# Substitutions in a minibinder against ferredoxin

The ferredoxin surface covered by the binder is formed mainly by two loops and the short helical stretches beside them. It mixes nonpolar side chains, cysteines, exposed backbone and acidic residues.

Target sequence: MTHVITSLCLRDSGCVEVCPVDCIVPGVPQGEHPWYYIDPDTCIDCGACVPACPYNAIFPADDVPAAYTAKGGEYISRVGLTGHYEGTNDHGVQVVLETVKQLEAGEVVDLTPDTEANAAFFQSGPGYKANDTDEAKAARGG

Starting binder, a helical design of 75 residues: SPVRRRARRLIRELRRLLRRFRGRARYDAYMAFLFRHRRFIRREMMHPESEEDRRAMREFMRDIKRIMRDVARDQ

Backbone model:
Amino acid sequence: MTHVITSLCLRDSGCVEVCPVDCIVPGVPQGEHPWYYIDPDTCIDCGACVPACPYNAIFPADDVPAAYTAKGGEYISRVGLTGHYEGTNDHGVQVVLETVKQLEAGEVVDLTPDTEANAAFFQSGPGYKANDTDEAKAARGG
Amino acid sequence: SPVRRRARRLIRELRRLLRRFRGRARYDAYMAFLFRHRRFIRREMMHPESEEDRRAMREFMRDIKRIMRDVARDQ
């Protein structure tokens, strides 16, 4: 069993520092892989990453909400969206995302399609090679 | 608190365990140790019963990460 990161992720990086098995990497290129991703084959399902995420983007794989009800103002990030998010990550670095949508209070989103993206990132995407970026090095080394 | 005491004991046990191994074997021992204690970590990180327990587990995870960095350098 594993944890997964969903489209609620806005690239805070706080999850990386607390992962005891270093199985979380930032997606690159950001336009194709806008989140951070958990390797299900290395993940020990310890849950340490969940409280570390300020966007509450991380769930046990068998507990991803099919009916996530927004409180208002949070974003989802998915390829194909055309909004704008600007914020600051856990290290004080600016994050700019353009494949986002800001949610209204009461808006319901099915997050379950996000689940397979974590495994896919490692199976057919960049995987751990994504750790060769300055962003990934900063997330691990602070 | 009992959580803080257990967390500190686990760090000592992990450090003691890892002295017995080098290189890849040390990495494997580290991973097995973390896997063995994953339910304790999950329970206390996700549902701490007090602010003291929350702080104790944050310290624990910081210490674990420091140890992981040392294990990775030994690779």

On the target, one stretch runs from helical Val16, Glu17 and Val18 into the loop of Cys19, Pro20, Val21 and Asp22. The other includes loop residues Thr42 and Ile44 through Ala48, followed by helical Val50, Pro51 and Ala52. The structures and binding effects described here, however plausible, are computed predictions and not measurements. Every substitution is made in the binder, on the current lead, which at first is the starting design.

## Variant 1

Histidine goes in place of Lys65 in helix 3, whose contacts are unknown because the starting design has no reliable placement on the target. The variant scores below the start. Its own placement is also uncertain, so no contact explains the drop.

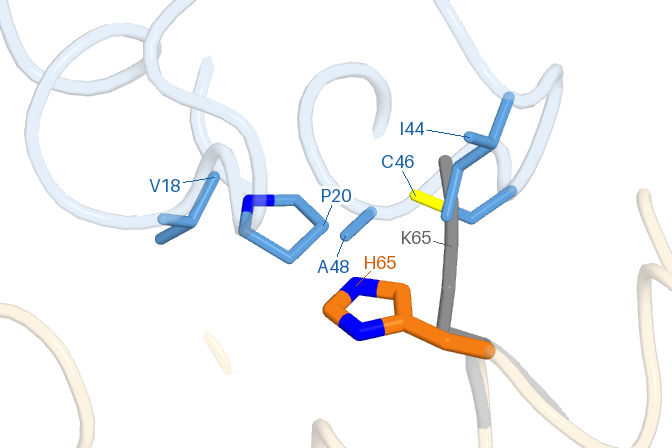
Histidine (orange) in place of Lys65 (gray), with the old binder laid onto the new pose and target Val18, Pro20, Ile44, Cys46 and Ala48 in blue. Throughout, dashed lines are the polar contacts of just the one model drawn; only those that persist from model to model count as bonds in the text.

## Variant 2

This variant has glutamate in place of Arg39 in helix 2, plus glutamate in place of Asp63 and histidine in place of Met68 in helix 3. The old contacts are again unknown. It scores far above the start and becomes the current lead.

His68 lies against target Pro20, Val21 and Asp22 and hydrogen-bonds to that aspartate, while neither glutamate makes lasting contact. A ring that both packs and donates a hydrogen bond plausibly suits this partly acidic loop. The binder also becomes less positive, however, and no single substitution can be credited.

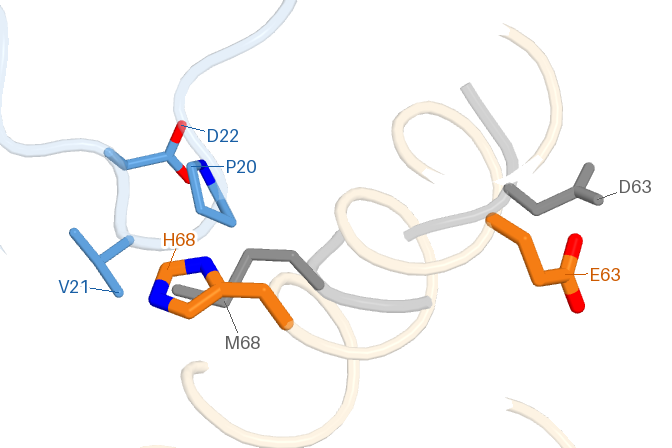
Histidine in place of Met68 and glutamate in place of Asp63, with target Pro20, Val21 and Asp22.

## Variant 3

Tyrosine goes in place of Arg38, a helix 2 residue resting on target Cys46. The result scores far below the current lead and has no dependable pose. A rigid ring may fit this loop less well than a flexible, positive side chain.

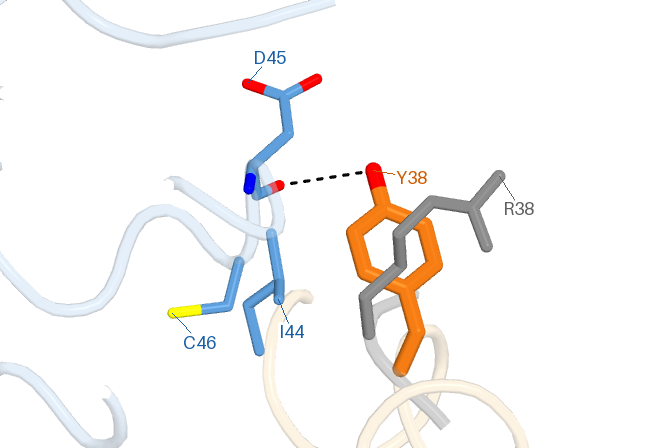
Tyrosine in place of Arg38, with target Ile44, Asp45 and Cys46.

## Variant 4

In helix 3, asparagine stands in place of Arg69, which has no persistent target contact. This variant scores far below the current lead. Asn69 only grazes target Asp22, which does not explain so large a fall. Lost long-range attraction to the acidic surface, or asparagine's low helix propensity, may contribute.

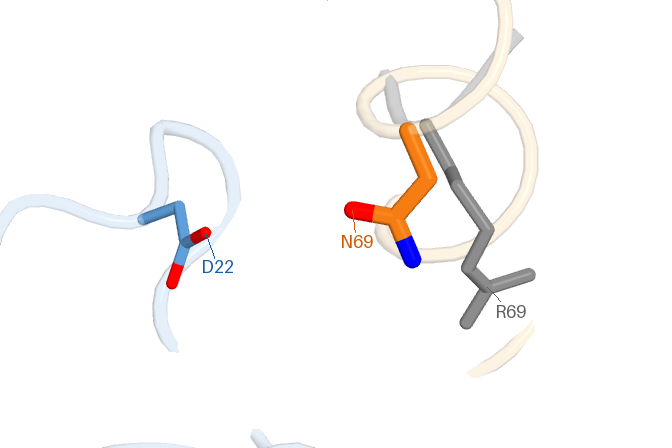
Asparagine in place of Arg69, with target Asp22.

## Variant 5

Helix 2 receives aspartate in place of Ala32, which makes no stable contact, and tyrosine in place of Met46, which lies against target Val50. The pair scores far below the current lead and cannot be placed reliably. Tyrosine may be too bulky, or aspartate may destabilize the helix.

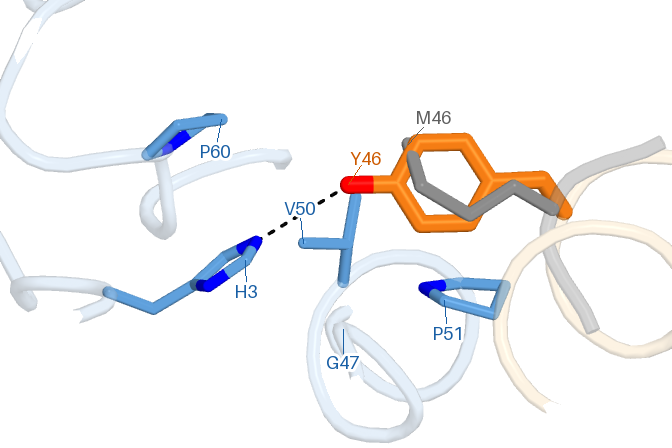
Tyrosine in place of Met46, with target His3, Gly47, Val50, Pro51 and Pro60.

## Variant 6

Tyrosine in place of Met46 now accompanies asparagine in place of Arg69 and arginine in place of Ala72, both in helix 3. Of the old residues, only Met46 consistently touches the target, at Val50. The combination scores far below the current lead, with an unresolved pose. Asn69, already costly alone, could account for this.

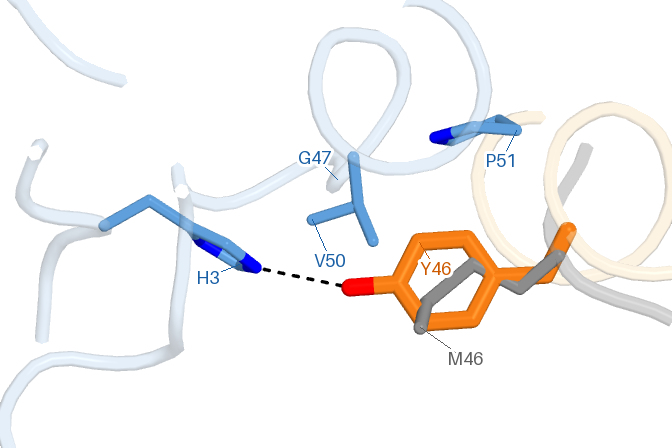
Tyrosine in place of Met46, with target His3, Gly47, Val50 and Pro51.

## Variant 7

Glutamate goes in place of Arg6, outside the interface in helix 1, and tyrosine in place of Met46, beside target Val50. The variant scores far below the current lead and lacks a trustworthy pose. Tyrosine is the likelier cause because it alters a contact residue, though it is not tested alone.

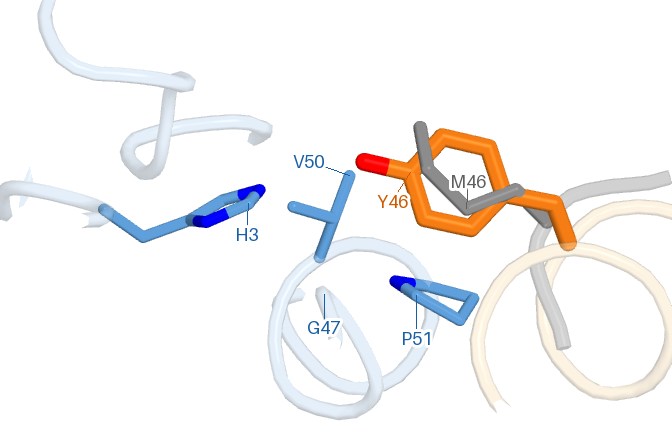
Tyrosine in place of Met46, shown with target His3, Gly47, Val50 and Pro51.

## Variant 8

This variant carries tyrosine in place of Met46, asparagine in place of His47 in the adjoining binder loop, and asparagine in place of Arg69. Met46 meets target Val50, while the others have no regular partner. It scores far below the current lead, and its placement is uncertain. Asn69 again obscures what the other substitutions do.

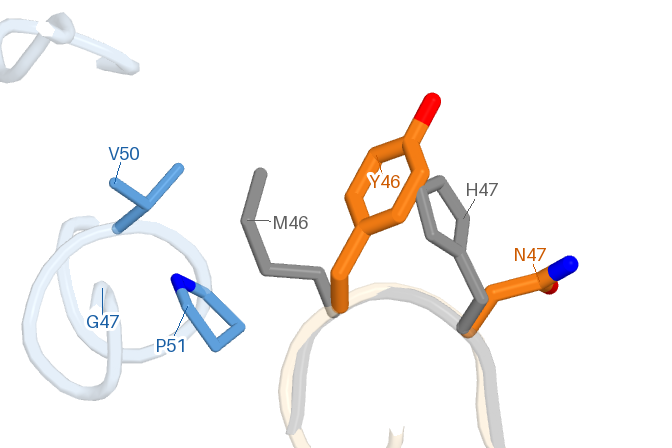
Tyrosine in place of Met46 and asparagine in place of His47, laid onto the earlier design's pose, with target Gly47, Val50 and Pro51.

## Variant 9

Isoleucine goes in place of Phe35, which meets target Ile44 from helix 2, and aspartate in place of Glu51, outside the interface in helix 3. The variant scores above the current lead, and both substitutions are carried forward.

Ile35 keeps the contact with target Ile44, whose backbone gains a hydrogen bond from binder Arg38. Asp51 stays out of steady contact. The smaller isoleucine may let helix 2 settle against the loop, although its effect is not isolated.

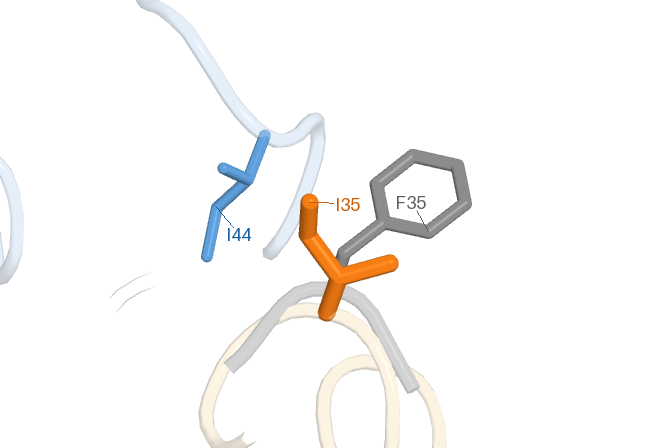
Isoleucine in place of Phe35, with target Ile44.

## Variant 10

Helix 2 takes phenylalanine in place of Arg42 and isoleucine in place of Met45, and helix 3 takes leucine in place of Met61. Arg42 forms a salt bridge with target Asp45, rests on target Cys46 and hydrogen-bonds to the backbone of both. Met45 covers target Ala48 and Pro51, and Met61 covers target Val18, Pro20 and Ala48.

The variant scores far below the current lead, with no reliable pose. Phenylalanine cannot reproduce arginine's polar side-chain interactions, and branched residues may adapt less readily than methionine, but these effects cannot be separated.

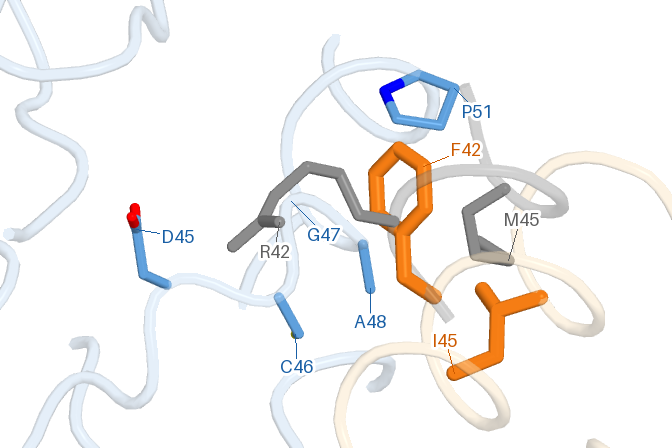
Phenylalanine in place of Arg42 and isoleucine in place of Met45, with target Asp45, Cys46, Gly47, Ala48 and Pro51.

## Variant 11

Lysine stands in place of Ile35, which touches target Ile44, and tryptophan in place of Met61, which touches target Val18, Pro20 and Ala48. Together they score far below the current lead and leave the pose undefined. A charge against a nonpolar side chain, an oversized ring, or both could be responsible.

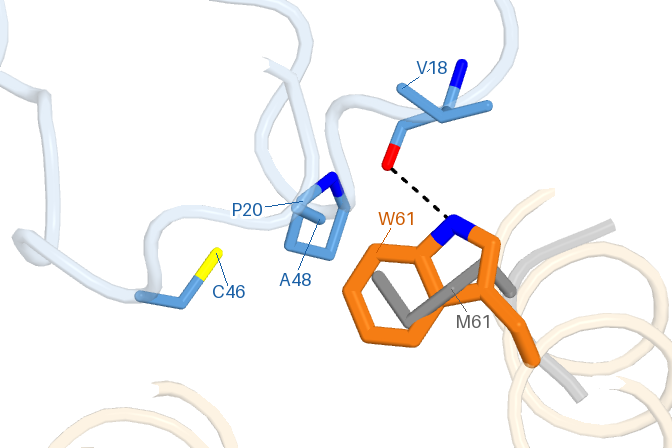
Tryptophan in place of Met61, with target Val18, Pro20, Cys46 and Ala48.

## Variant 12

Phenylalanine goes in place of Tyr30, a helix 2 residue that hydrogen-bonds to the backbone of target Pro20. The variant scores above the current lead and replaces it.

Phe30 only brushes target Pro20 and Val21. Elsewhere, binder Met45 and Arg58 gain contact with target Val18, and binder Met46 with target Pro51, while binder Arg42 loses its main-chain hydrogen bond to target Cys46. Removing the hydroxyl may free the binder to shift toward better nonpolar packing.

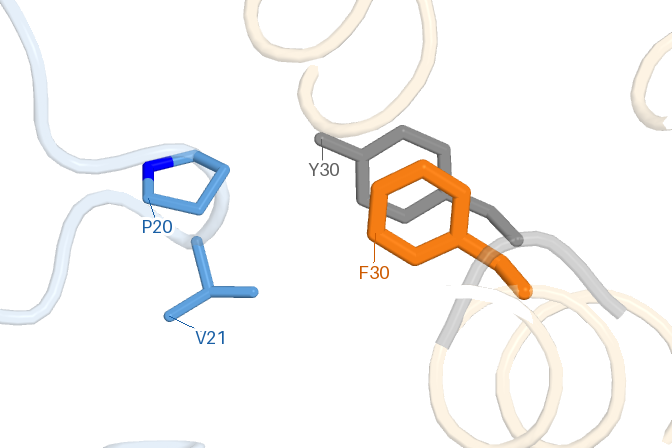
Phenylalanine in place of Tyr30, with target Pro20 and Val21.

## Variant 13

The only substitution is glutamate in place of Arg6, which has no lasting target contact. The variant scores about level with the current lead and is not kept. Glu6 also stays off the interface, though binder Met31 gains contact with target Thr42. This tolerance, albeit in a later design, points toward Tyr46 as the problem in variant 7.

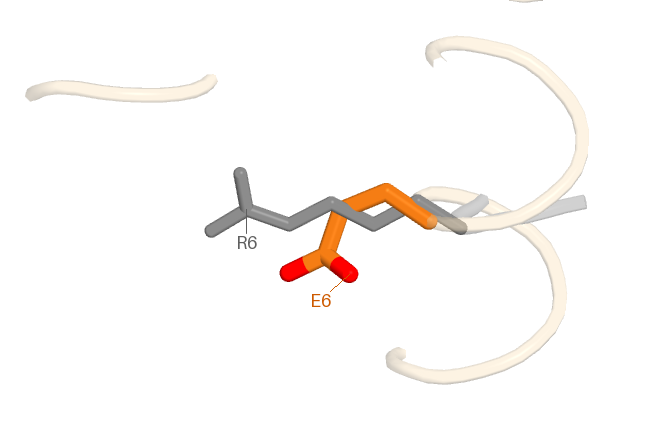
Glutamate in place of Arg6, with no target residue near enough to draw.

## Variant 14

The substitutions are arginine in place of Glu39, phenylalanine in place of Met46 and tyrosine in place of His68. Glu39 has no regular partner, and Met46 covers target Val50 and Pro51. His68 lies on target Val21 and Asp22, hydrogen-bonding to the valine's backbone and to the aspartate. The variant scores far below the current lead.

Arg39 makes no stable contact, and Phe46 adds target Gly47 to methionine's partners. Tyr68 keeps the packing and backbone bond but loses the bond to target Asp22. Binder Arg38 loses its bond to the backbone of target Ile44, while binder Arg42 gains one to that of target Cys46. An aromatic ring at binder position 46 may displace helix 2, consistent with the Tyr46 variants, but the other substitutions could also matter.

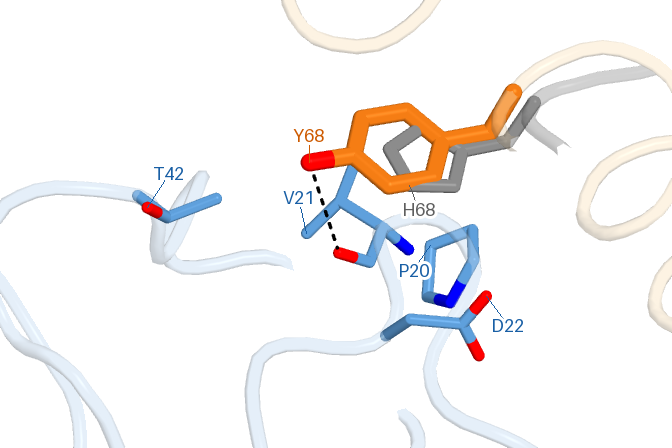
Tyrosine in place of His68, with target Pro20, Val21, Asp22 and Thr42.

## Variant 15

This variant has leucine in place of Phe30, phenylalanine in place of Ile35 and tyrosine in place of His68. The old residues respectively graze target Pro20 and Val21, rest on target Ile44, and bond to target Val21 and Asp22. It scores on a par with the current lead, which is retained.

Leu30 loses steady contact, Phe35 only skims target Ile44, and Tyr68 again lacks the bond to target Asp22. Binder Leu34 leaves target Pro20, and binder Arg38 loses its backbone bond. New contacts may compensate: binder Met31 meets target Thr42, binder Arg69 meets target Asp22, and binder Lys65 trades packing on target Glu17 for a bond to its backbone. Tyr68 alone therefore seems unlikely to explain variant 14.

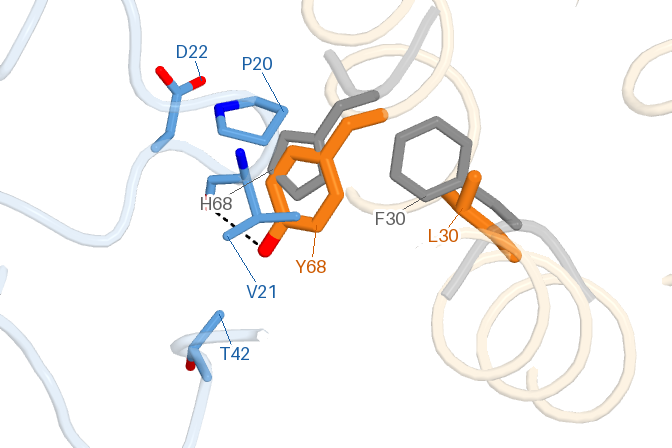
Tyrosine in place of His68 and leucine in place of Phe30, with target Pro20, Val21, Asp22 and Thr42.

## Variant 16

Leucine goes in place of Phe30, threonine in place of Met46 and arginine in place of Lys65. Phe30 brushes target Pro20 and Val21, and Met46 covers target Val50 and Pro51. Lys65 lies along target Glu17, Cys19 and Pro20, hydrogen-bonds to the backbone of target Val16 and Cys19, and forms a salt bridge with target Asp22. The variant scores below the current lead.

Leu30 makes no lasting contact, and Thr46 reaches only target Pro51. Arg65 keeps the salt bridge but bonds instead to the backbone of target Glu17 and Arg140. Binder His68 loses its hydrogen bonds, and binder Leu34 leaves target Pro20. The larger arginine may disturb this polar network, and threonine may be too short, though neither is isolated.

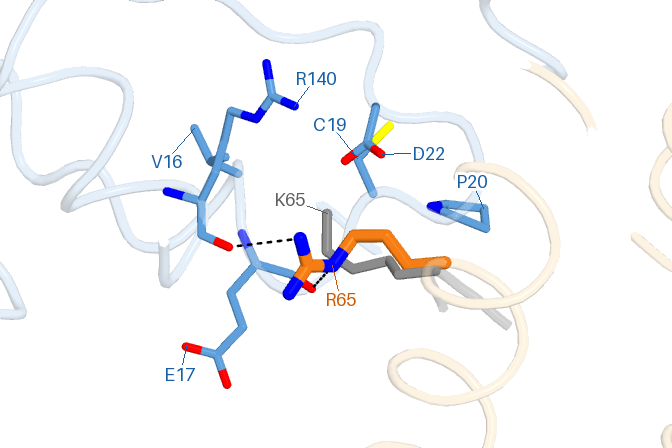
Arginine in place of Lys65, with target Val16, Glu17, Cys19, Pro20, Asp22 and Arg140.

## What this target wants from a binder

Variant 12 is the best design overall and scores far above the start. It carries Phe30, Ile35, Glu39, Asp51, Glu63 and His68, and its interface is predicted with confidence.

Final sequence: SPVRRRARRLIRELRRLLRRFRGRARYDAFMAFLIRHREFIRREMMHPESDEDRRAMREFMREIKRIHRDVARDQ

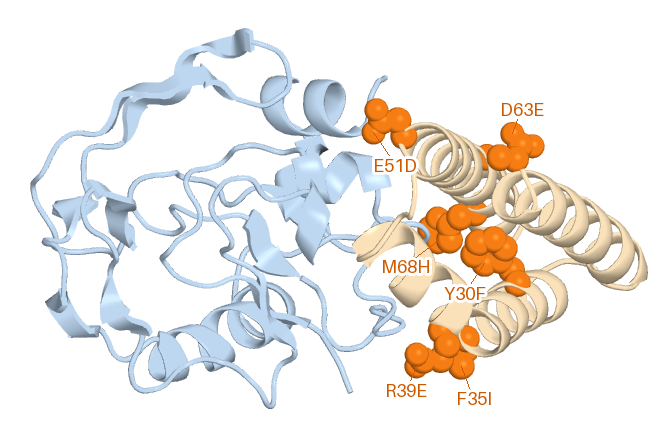
The final complex, with the target pale blue, the binder pale orange and side chains that differ from the start as orange spheres.

The predictions favor a core of mostly aliphatic side chains. Binder Leu34, Met61 and Ile64 surround target Pro20, Met31 meets target Val21, and Ile35 meets target Ile44. Ile41 rests on target Cys46, while flexible Met45 and Met46 cover target Val18, Ala48, Val50 and Pro51.

Around this core they favor hydrogen-bond donors: binder Arg38 and Arg42 for the backbone of target Ile44 and Asp45, and binder Lys65 and His68 for target Asp22 and the nearby backbone. Tyrosine at binder position 68 is tolerated in one combination, and phenylalanine is preferred to tyrosine at position 30.

The predictions argue directly against tyrosine at binder position 38 and asparagine at 69, even though Arg69 has no steady contact. Less certainly, since the evidence comes from combined substitutions, they disfavor aromatic rings at positions 42, 46 and 61, lysine at 35 and arginine at 65.